The target was 5-formyltetrahydrofolate cyclo-ligase from Eubacteriales.

Target sequence: MNKRSARALAKARVKTLSDAEKLIKSGVIVNDVLSFVDENGIKSVFVYKSSDDEVQTNAIIDGLFERGVKVYIPKISGDLMRLSVISKKSKFVRNIFGIFETTDDGEDFFDAELNIVPLVAFDKTLTRLGHGKGYYDRYLEKATGRILALAYDCQEIDEIDSETHDVKMQLVITESGRKGG

Starting minibinder sequence: MSGRERILRFVREQAKAIASALVEKYAEAREEGNDDLAELIEFYLEAMVELIEAVERLIERERARARR

Co-folded model of the target and the binder:
Amino acid sequence: MNKRSARALAKARVKTLSDAEKLIKSGVIVNDVLSFVDENGIKSVFVYKSSDDEVQTNAIIDGLFERGVKVYIPKISGDLMRLSVISKKSKFVRNIFGIFETTDDGEDFFDAELNIVPLVAFDKTLTRLGHGKGYYDRYLEKATGRILALAYDCQEIDEIDSETHDVKMQLVITESGRKGG
Amino acid sequence: MSGRERILRFVREQAKAIASALVEKYAEAREEGNDDLAELIEFYLEAMVELIEAVERLIERERARARR
Repeated sequence: MNKRSARALAKARVKTLSDAEKLIKSGVIVNDVLSFVDENGIKSVFVYKSSDDEVQTNAIIDGLFERGVKVYIPKISGDLMRLSVISKKSKFVRNIFGIFETTDDGEDFFDAELNIVPLVAFDKTLTRLGHGKGYYDRYLEKATGRILALAYDCQEIDEIDSETHDVKMQLVITESGRKGG
Repeated sequence: MSGRERILRFVREQAKAIASALVEKYAEAREEGNDDLAELIEFYLEAMVELIEAVERLIERERARARR
């Protein structure tokens, strides 16, 4: 399936999930992510701030704070994705895309031990398909840590047409479990 | 809520209902091995998602104006 059709199918499937379904599925995923962090002794995490159509990450962020893990979130600066360190006391503003960010300029940082990223679609080979703007793709090319994507099961496509420069994920966590390794 | 926002929300919900039905029809076409029908449904899924996303952007712009 070409990337445009794969995005459309996966997005349509997510649009059919109710708010209650998303909350329940996100809760299962949160627990598994936090178990993964514990099992691997992860001390620094880059994690996305979720939109309504993504696996919800607020509870992951809260659980990371409780563990004393250093937490980074994305800050979009022109064409670049920079990282902002956050704490329980951090304050957020809604940007022009409706995404909550800090007010600082962020920093160029690529050495988080774990990178928790969103996707639109994935396949069995762990090809990640995003919205097509390339922010995560460019960041992940430089990132040194593990790459973990969060998804609902319905975002899995049988086969996505991939290009040689596409970033492969090491792990995808869905409500049905871990995919890859 | 403005009258513009009410119309946009109505269109979004109708488009989501159509997309949901198309997702089901797509699965049926794939199970039956009807590749021609599956391809047609992919085309309409693309159109419906584009409509939903465009409407969602307009809703957010209306809500942002209301916050000012």

All structures and binding effects here are model predictions, so experiments might show something different.

The first variant changed the binder's glutamate 42 to glutamine. Glu42, in the second helix, had rested against the target's Met1. The mutation was predicted to be harmful. Gln42 lay against the target's Ser5 instead and made a hydrogen bond to its backbone. A new hydrogen bond need not be a net gain, since polar groups must give up water to form it, and that may have been the difficulty here. The starting design remained the parent sequence.

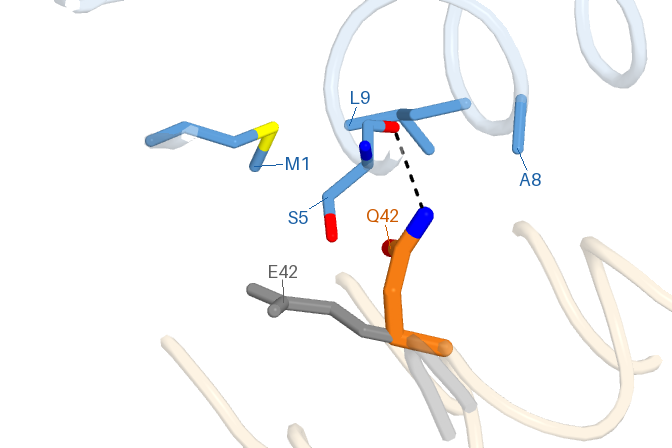
Glutamate 42 to glutamine near the target's Met1, Ser5, Ala8 and Leu9, with the old side chain in gray, the new one in orange and target residues in blue. The close-ups each come from a single predicted structure, whose polar contacts are dashed; the text follows the consensus of the predictions, so the two can differ.

Near the end of the binder, arginine 67 was changed to tryptophan. Arg67 had sat close to the target's Arg94, which shares its positive charge. This substitution was predicted to be harmless but no help, and it was not kept. Trp67 found no lasting contact with the target, and removing the like charge apparently mattered little.

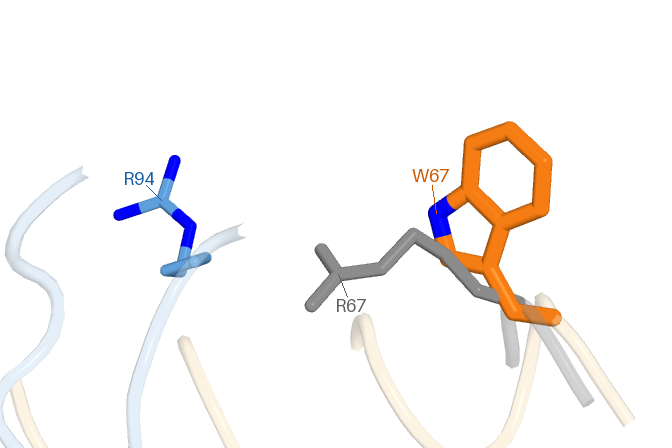
Arginine 67 to tryptophan, shown with the target's Arg94.

Another variant changed glutamate 42 to alanine, cutting back the side chain that lay on the target's Met1. Predicted binding was essentially unchanged, so the parent sequence stood. Ala42 only grazed the target's Ser5 and Ala8. Elsewhere, the binder's Tyr26 reached Met1 and its Leu45 reached Leu9, while its Glu53 stopped packing against Lys11 and came near the target's negatively charged Asp53. These shifts may have offset one another, and the glutamate at position 42 seemed dispensable.

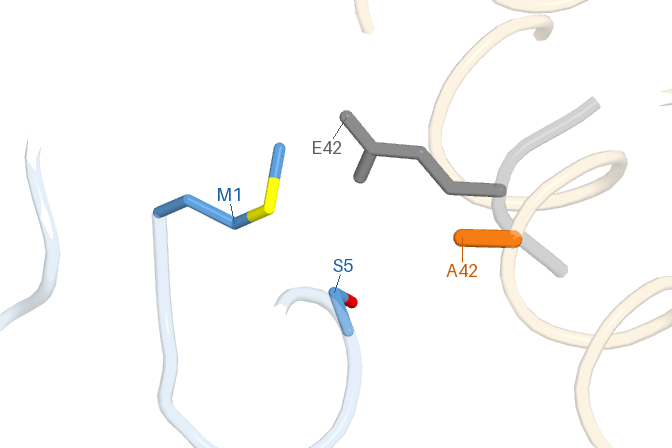
Glutamate 42 to alanine, shown with the target's Met1 and Ser5.

The binder's glutamate 53, which lay along the target's Lys11 and formed a salt bridge with it, was changed to phenylalanine. The result was a far poorer predicted binder and was discarded. The model could not place it reliably on the target. An aromatic ring cannot reproduce a salt bridge, so the lost charge pairing, perhaps along with the added bulk, was the likely cause.

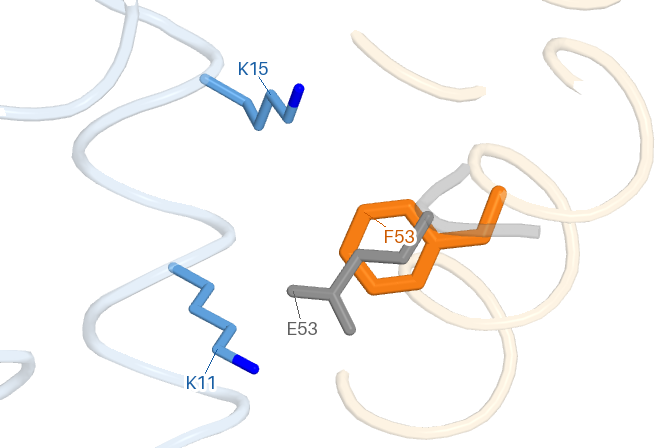
Glutamate 53 to phenylalanine, shown with the target's Lys11 and Lys15.

One variant combined arginine 30 to asparagine, glutamate 42 to histidine, valine 49 to tryptophan and arginine 67 to glutamine. On the target, Arg30 had brushed Asp158, Glu42 had touched Met1, Val49 had nestled against Ala8, Lys11 and Ala12, and Arg67 had been near Arg94. Together the mutations were predicted to be very harmful, and none was retained. No dependable binding pose emerged. Tryptophan may have been too large for the space Val49 filled against the target helix, although its effect could not be separated from the others.

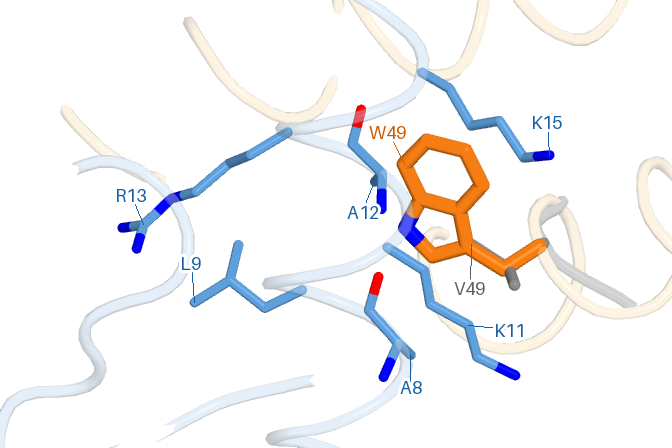
Valine 49 to tryptophan, overlaid on the parent sequence's pose, with the target's Ala8, Leu9, Lys11, Ala12, Arg13 and Lys15.

Next, glutamate 42, still the binder's contact with the target's Met1, was changed to valine. This gave a better predicted binder, which became the parent sequence. Val42 packed against the target's Ser5, and the binder's Leu45 gained a contact with Ala12. Comparing the single mutations suggested that a compact nonpolar group suited this spot: glutamine reached Ser5 but was long and polar, while alanine was almost too short to touch it.

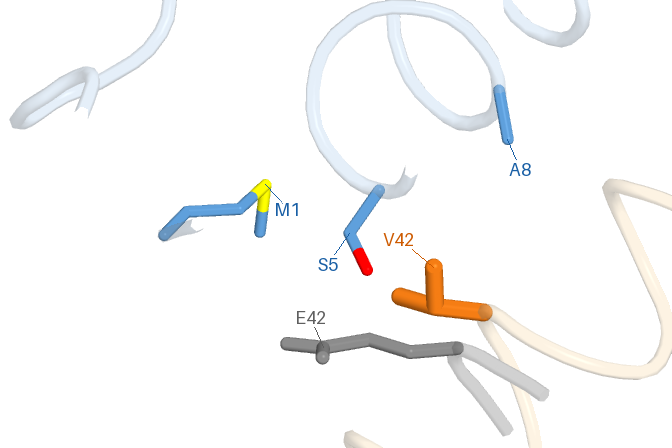
Glutamate 42 to valine, shown with the target's Met1, Ser5 and Ala8.

The following variant carried lysine 16 to glutamine, serine 20 to tyrosine, tyrosine 26 to tryptophan and glutamate 60 to arginine. Lys16 had lightly touched the target's Lys15 and Thr16, Ser20 had rested on Thr16, Tyr26 had covered Leu9, and Glu60 had just reached Arg94. The set was predicted to be strongly harmful and was dropped. Gln16 hydrogen-bonded to the backbone of the target's Lys15, Tyr20 stayed on Thr16, Trp26 spanned Met1 and Leu9, and Arg60 had no stable partner. These contacts looked reasonable and did not explain the decline.

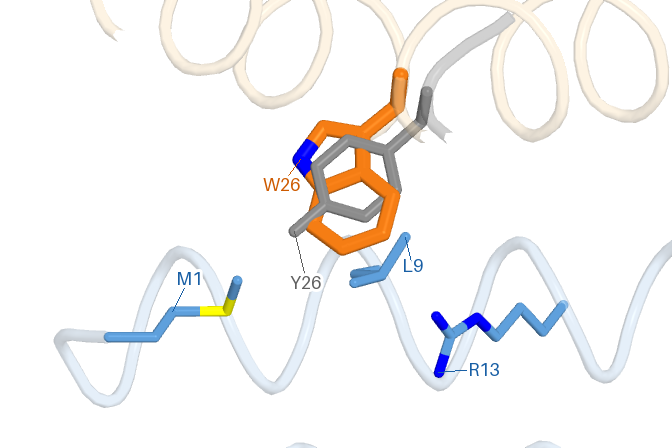
Tyrosine 26 to tryptophan, shown with the target's Met1, Leu9 and Arg13.

In the binder's second helix, leucine 45 to isoleucine was combined with glutamate 46 to aspartate, glutamate 53 to serine and glutamate 60 to glutamine. Leu45 had touched the target's Ala12, and Glu46 had lain against Arg4 and Ala8 while forming a salt bridge with Arg4. Glu53 had paired with Lys11, and Glu60 had grazed Arg94. This variant was a poorer predicted binder, leaving the parent sequence in place.

Ile45 shifted to the target's Ala8, and Asp46 kept the Arg4 salt bridge without the packing. Ser53 and Gln60 made hydrogen bonds to the target's Lys15 and Asp52, respectively. In the binder's first helix, Val23 traded Ala12 and Arg13 for Leu9, and Ser20 left Thr16. The new hydrogen bonds probably did not make up for the lost packing and the missing Lys11 salt bridge.

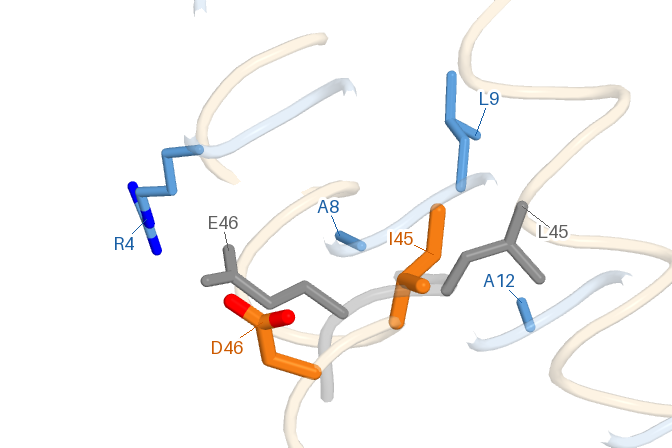
Glutamate 46 to aspartate and leucine 45 to isoleucine, shown with the target's Arg4, Ala8, Leu9 and Ala12.

Valine 23 to alanine was then tried with leucine 45 to glutamine, glutamate 46 to aspartate and glutamate 53 to aspartate. Val23 had packed against the target's Ala12 and Arg13, Leu45 against Ala12, and the two glutamates had paired with Arg4 and Lys11. The combination was predicted to be severely harmful and was set aside. Its position on the target was left uncertain. Both acidic residues kept their charge but lost reach, and the nonpolar cover over Ala12 was thinned, so several losses may have added up.

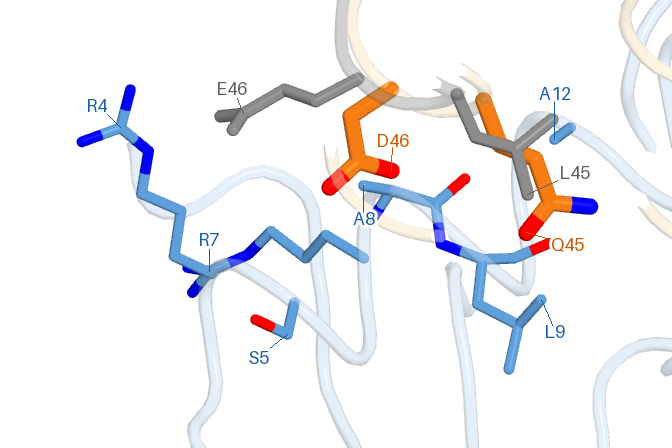
Glutamate 46 to aspartate and leucine 45 to glutamine, overlaid on the parent sequence's pose, with the target's Arg4, Ser5, Arg7, Ala8, Leu9 and Ala12.

A further variant changed valine 23 to tyrosine, alanine 27 to arginine, valine 42 to arginine and valine 49 to arginine. Val23 had contacted the target's Ala12 and Arg13, Val42 its Ser5, and Val49 its Lys11 and Ala12, while Ala27 had no regular partner. A much poorer predicted binder resulted, and it was not pursued. The model found no convincing arrangement for the complex. Plausibly, the larger side chains crowded the interface and the added arginines were repelled by a target helix already rich in positive charge.

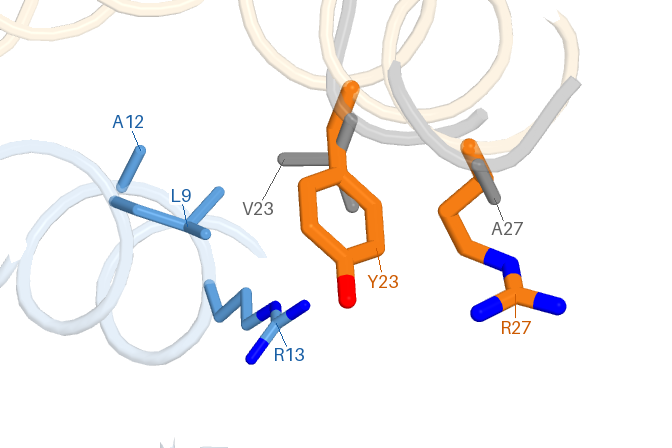
Valine 23 to tyrosine and alanine 27 to arginine, overlaid on the parent sequence's pose, with the target's Leu9, Ala12 and Arg13.

Glutamate 60 to glutamine was also tested alone, at a binder position that had only skimmed the target's Arg94. It was predicted to be harmless, with no clear benefit, and the parent sequence kept its glutamate. Gln60 made no persistent contact. This position seemed to contribute little, so the earlier variant containing Gln60 had more likely suffered from its other mutations.

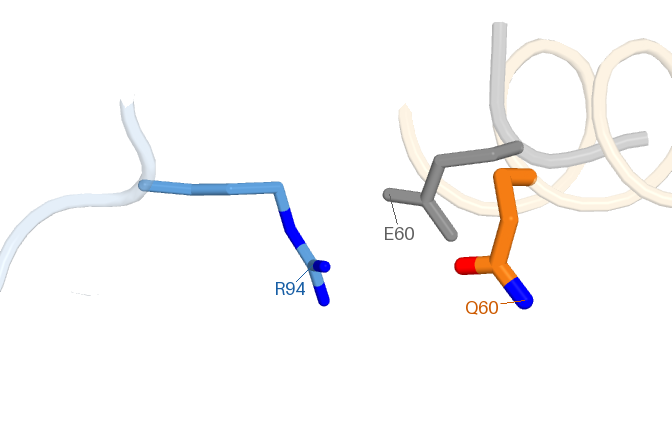
Glutamate 60 to glutamine, shown with the target's Arg94.

In the binder's first helix, alanine 27 was changed to aspartate. Ala27 had made no consistent contact with the target. The mutation was predicted to be helpful and joined Val42 in the parent sequence. Asp27 formed a salt bridge with the target's Arg13, which probably accounted for the gain by putting an idle position to use opposite a positive charge.

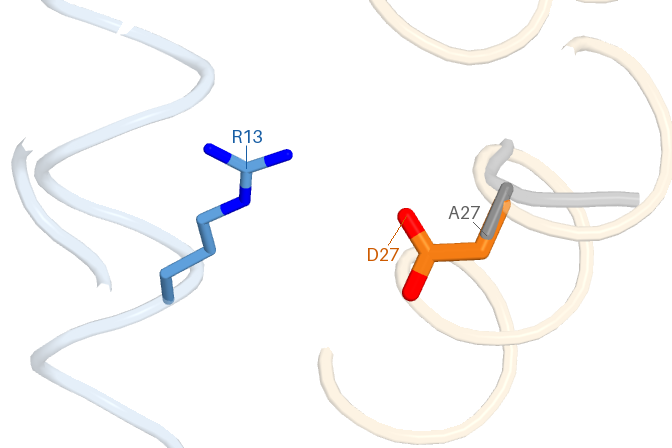
Alanine 27 to aspartate, shown with the target's Arg13.

The next variant brought together alanine 19 to valine, valine 23 to leucine, leucine 51 to phenylalanine and leucine 58 to alanine. Ala19 had been at the edge of contact with the target's Thr16, and Val23 had sat on Ala12 and Arg13. Neither leucine had engaged the target steadily. This was a better predicted binder, and all four mutations entered the parent sequence.

Val19 packed against the target's Ala12 and Thr16, Leu23 held on to Ala12 and Arg13, and Phe51 and Ala58 still lacked steady target contacts. The binder's Ser20 lost its contact with Thr16, and the salt bridge from Asp27 to Arg13 disappeared. Fuller nonpolar packing around Ala12 may have outweighed those losses, but no single mutation could be credited.

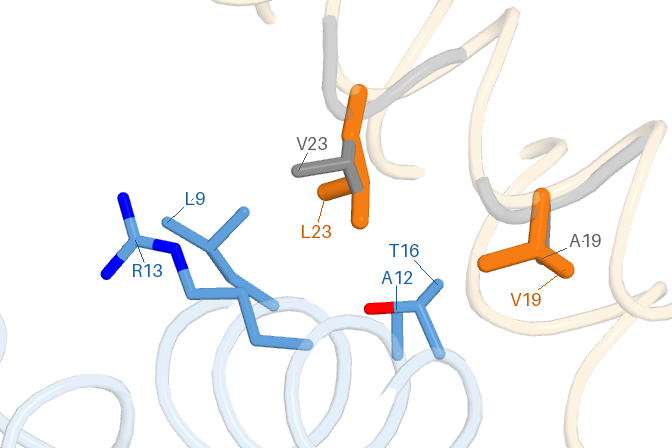
Valine 23 to leucine and alanine 19 to valine, shown with the target's Leu9, Ala12, Arg13 and Thr16.

The binder's arginine 30, which made only glancing contact with the target's Asp158, was changed to proline. This was predicted to be highly harmful, and Arg30 was kept. The variant had no trustworthy pose on the target. Proline lacks the backbone amide hydrogen used in helical hydrogen bonding, so distortion of the first helix seemed a likelier cause than the loss of so slight a contact.

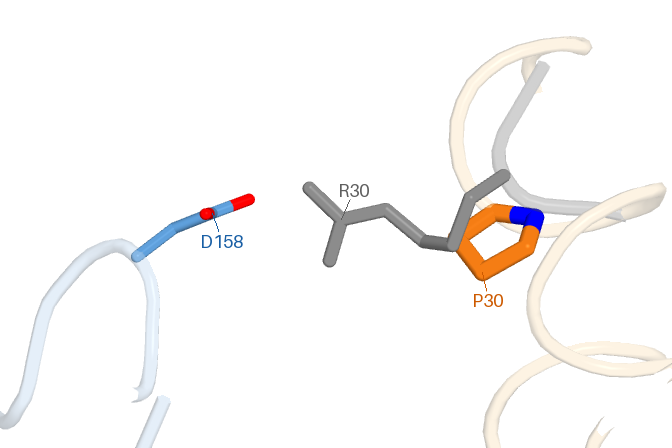
Arginine 30 to proline, overlaid on the parent sequence's pose, with the target's Asp158.

Glutamate 53 to lysine reversed the charge of a binder residue that paired with the target's Lys11 but also lay near the target's Asp53. The variant was a poorer predicted binder and was not adopted. Lys53 faced the like charge of Lys11, while the binder's Val49 gained a contact with Lys15. As with phenylalanine, the outcome suggested that the salt bridge was worth keeping, even with another acid nearby.

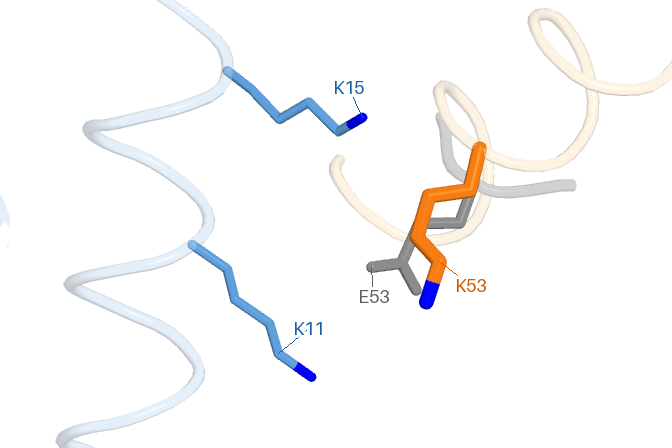
Glutamate 53 to lysine, shown with the target's Lys11 and Lys15.

The best design overall carried Val19, Leu23, Asp27, Val42, Phe51 and Ala58. It was a far better predicted binder than the starting design, and its interface was modelled with confidence.

Final sequence: MSGRERILRFVREQAKAIVSALLEKYDEAREEGNDDLAELIVFYLEAMVEFIEAVERAIERERARARR

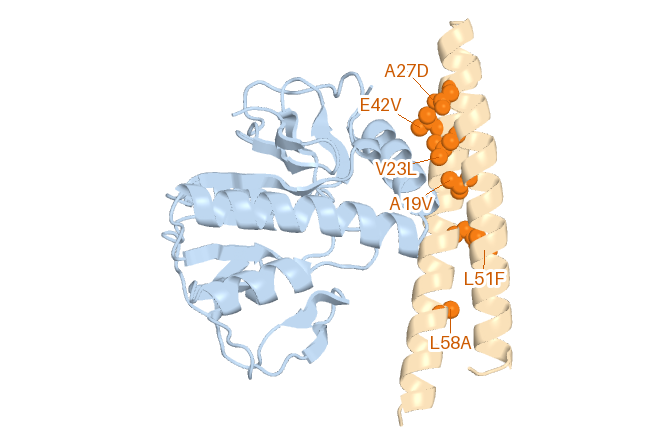
The final complex, with the target in pale blue, the binder in pale orange and the side chains that differ from the start as orange spheres.

The predictions favored a binder that laid two helices along the target's N-terminal helix, with small to medium nonpolar side chains at the center. The binder's Val19, Leu23, Leu45 and Val49 surrounded the target's Ala12, while Tyr26 covered Leu9, Val42 met Ser5 and Ile52 lay against Lys15. Around that core, binder glutamates matched the target's positive charges: Glu46 with Arg4, Glu53 with Lys11 and Glu56 with Lys15, although the last pairing was never tested by mutation. Aspartate at position 27 was also favored, but its salt bridge to Arg13 did not persist. Positions 60 and 67 appeared to matter little.

The predictions argued against glutamine at position 42, phenylalanine or lysine at position 53, and proline within the first helix. Less certainly, because the mutations came in groups, they also disfavored bulky aromatics at positions 23 and 49, arginines facing the basic target helix, and shortening the glutamates that reached Arg4 and Lys11.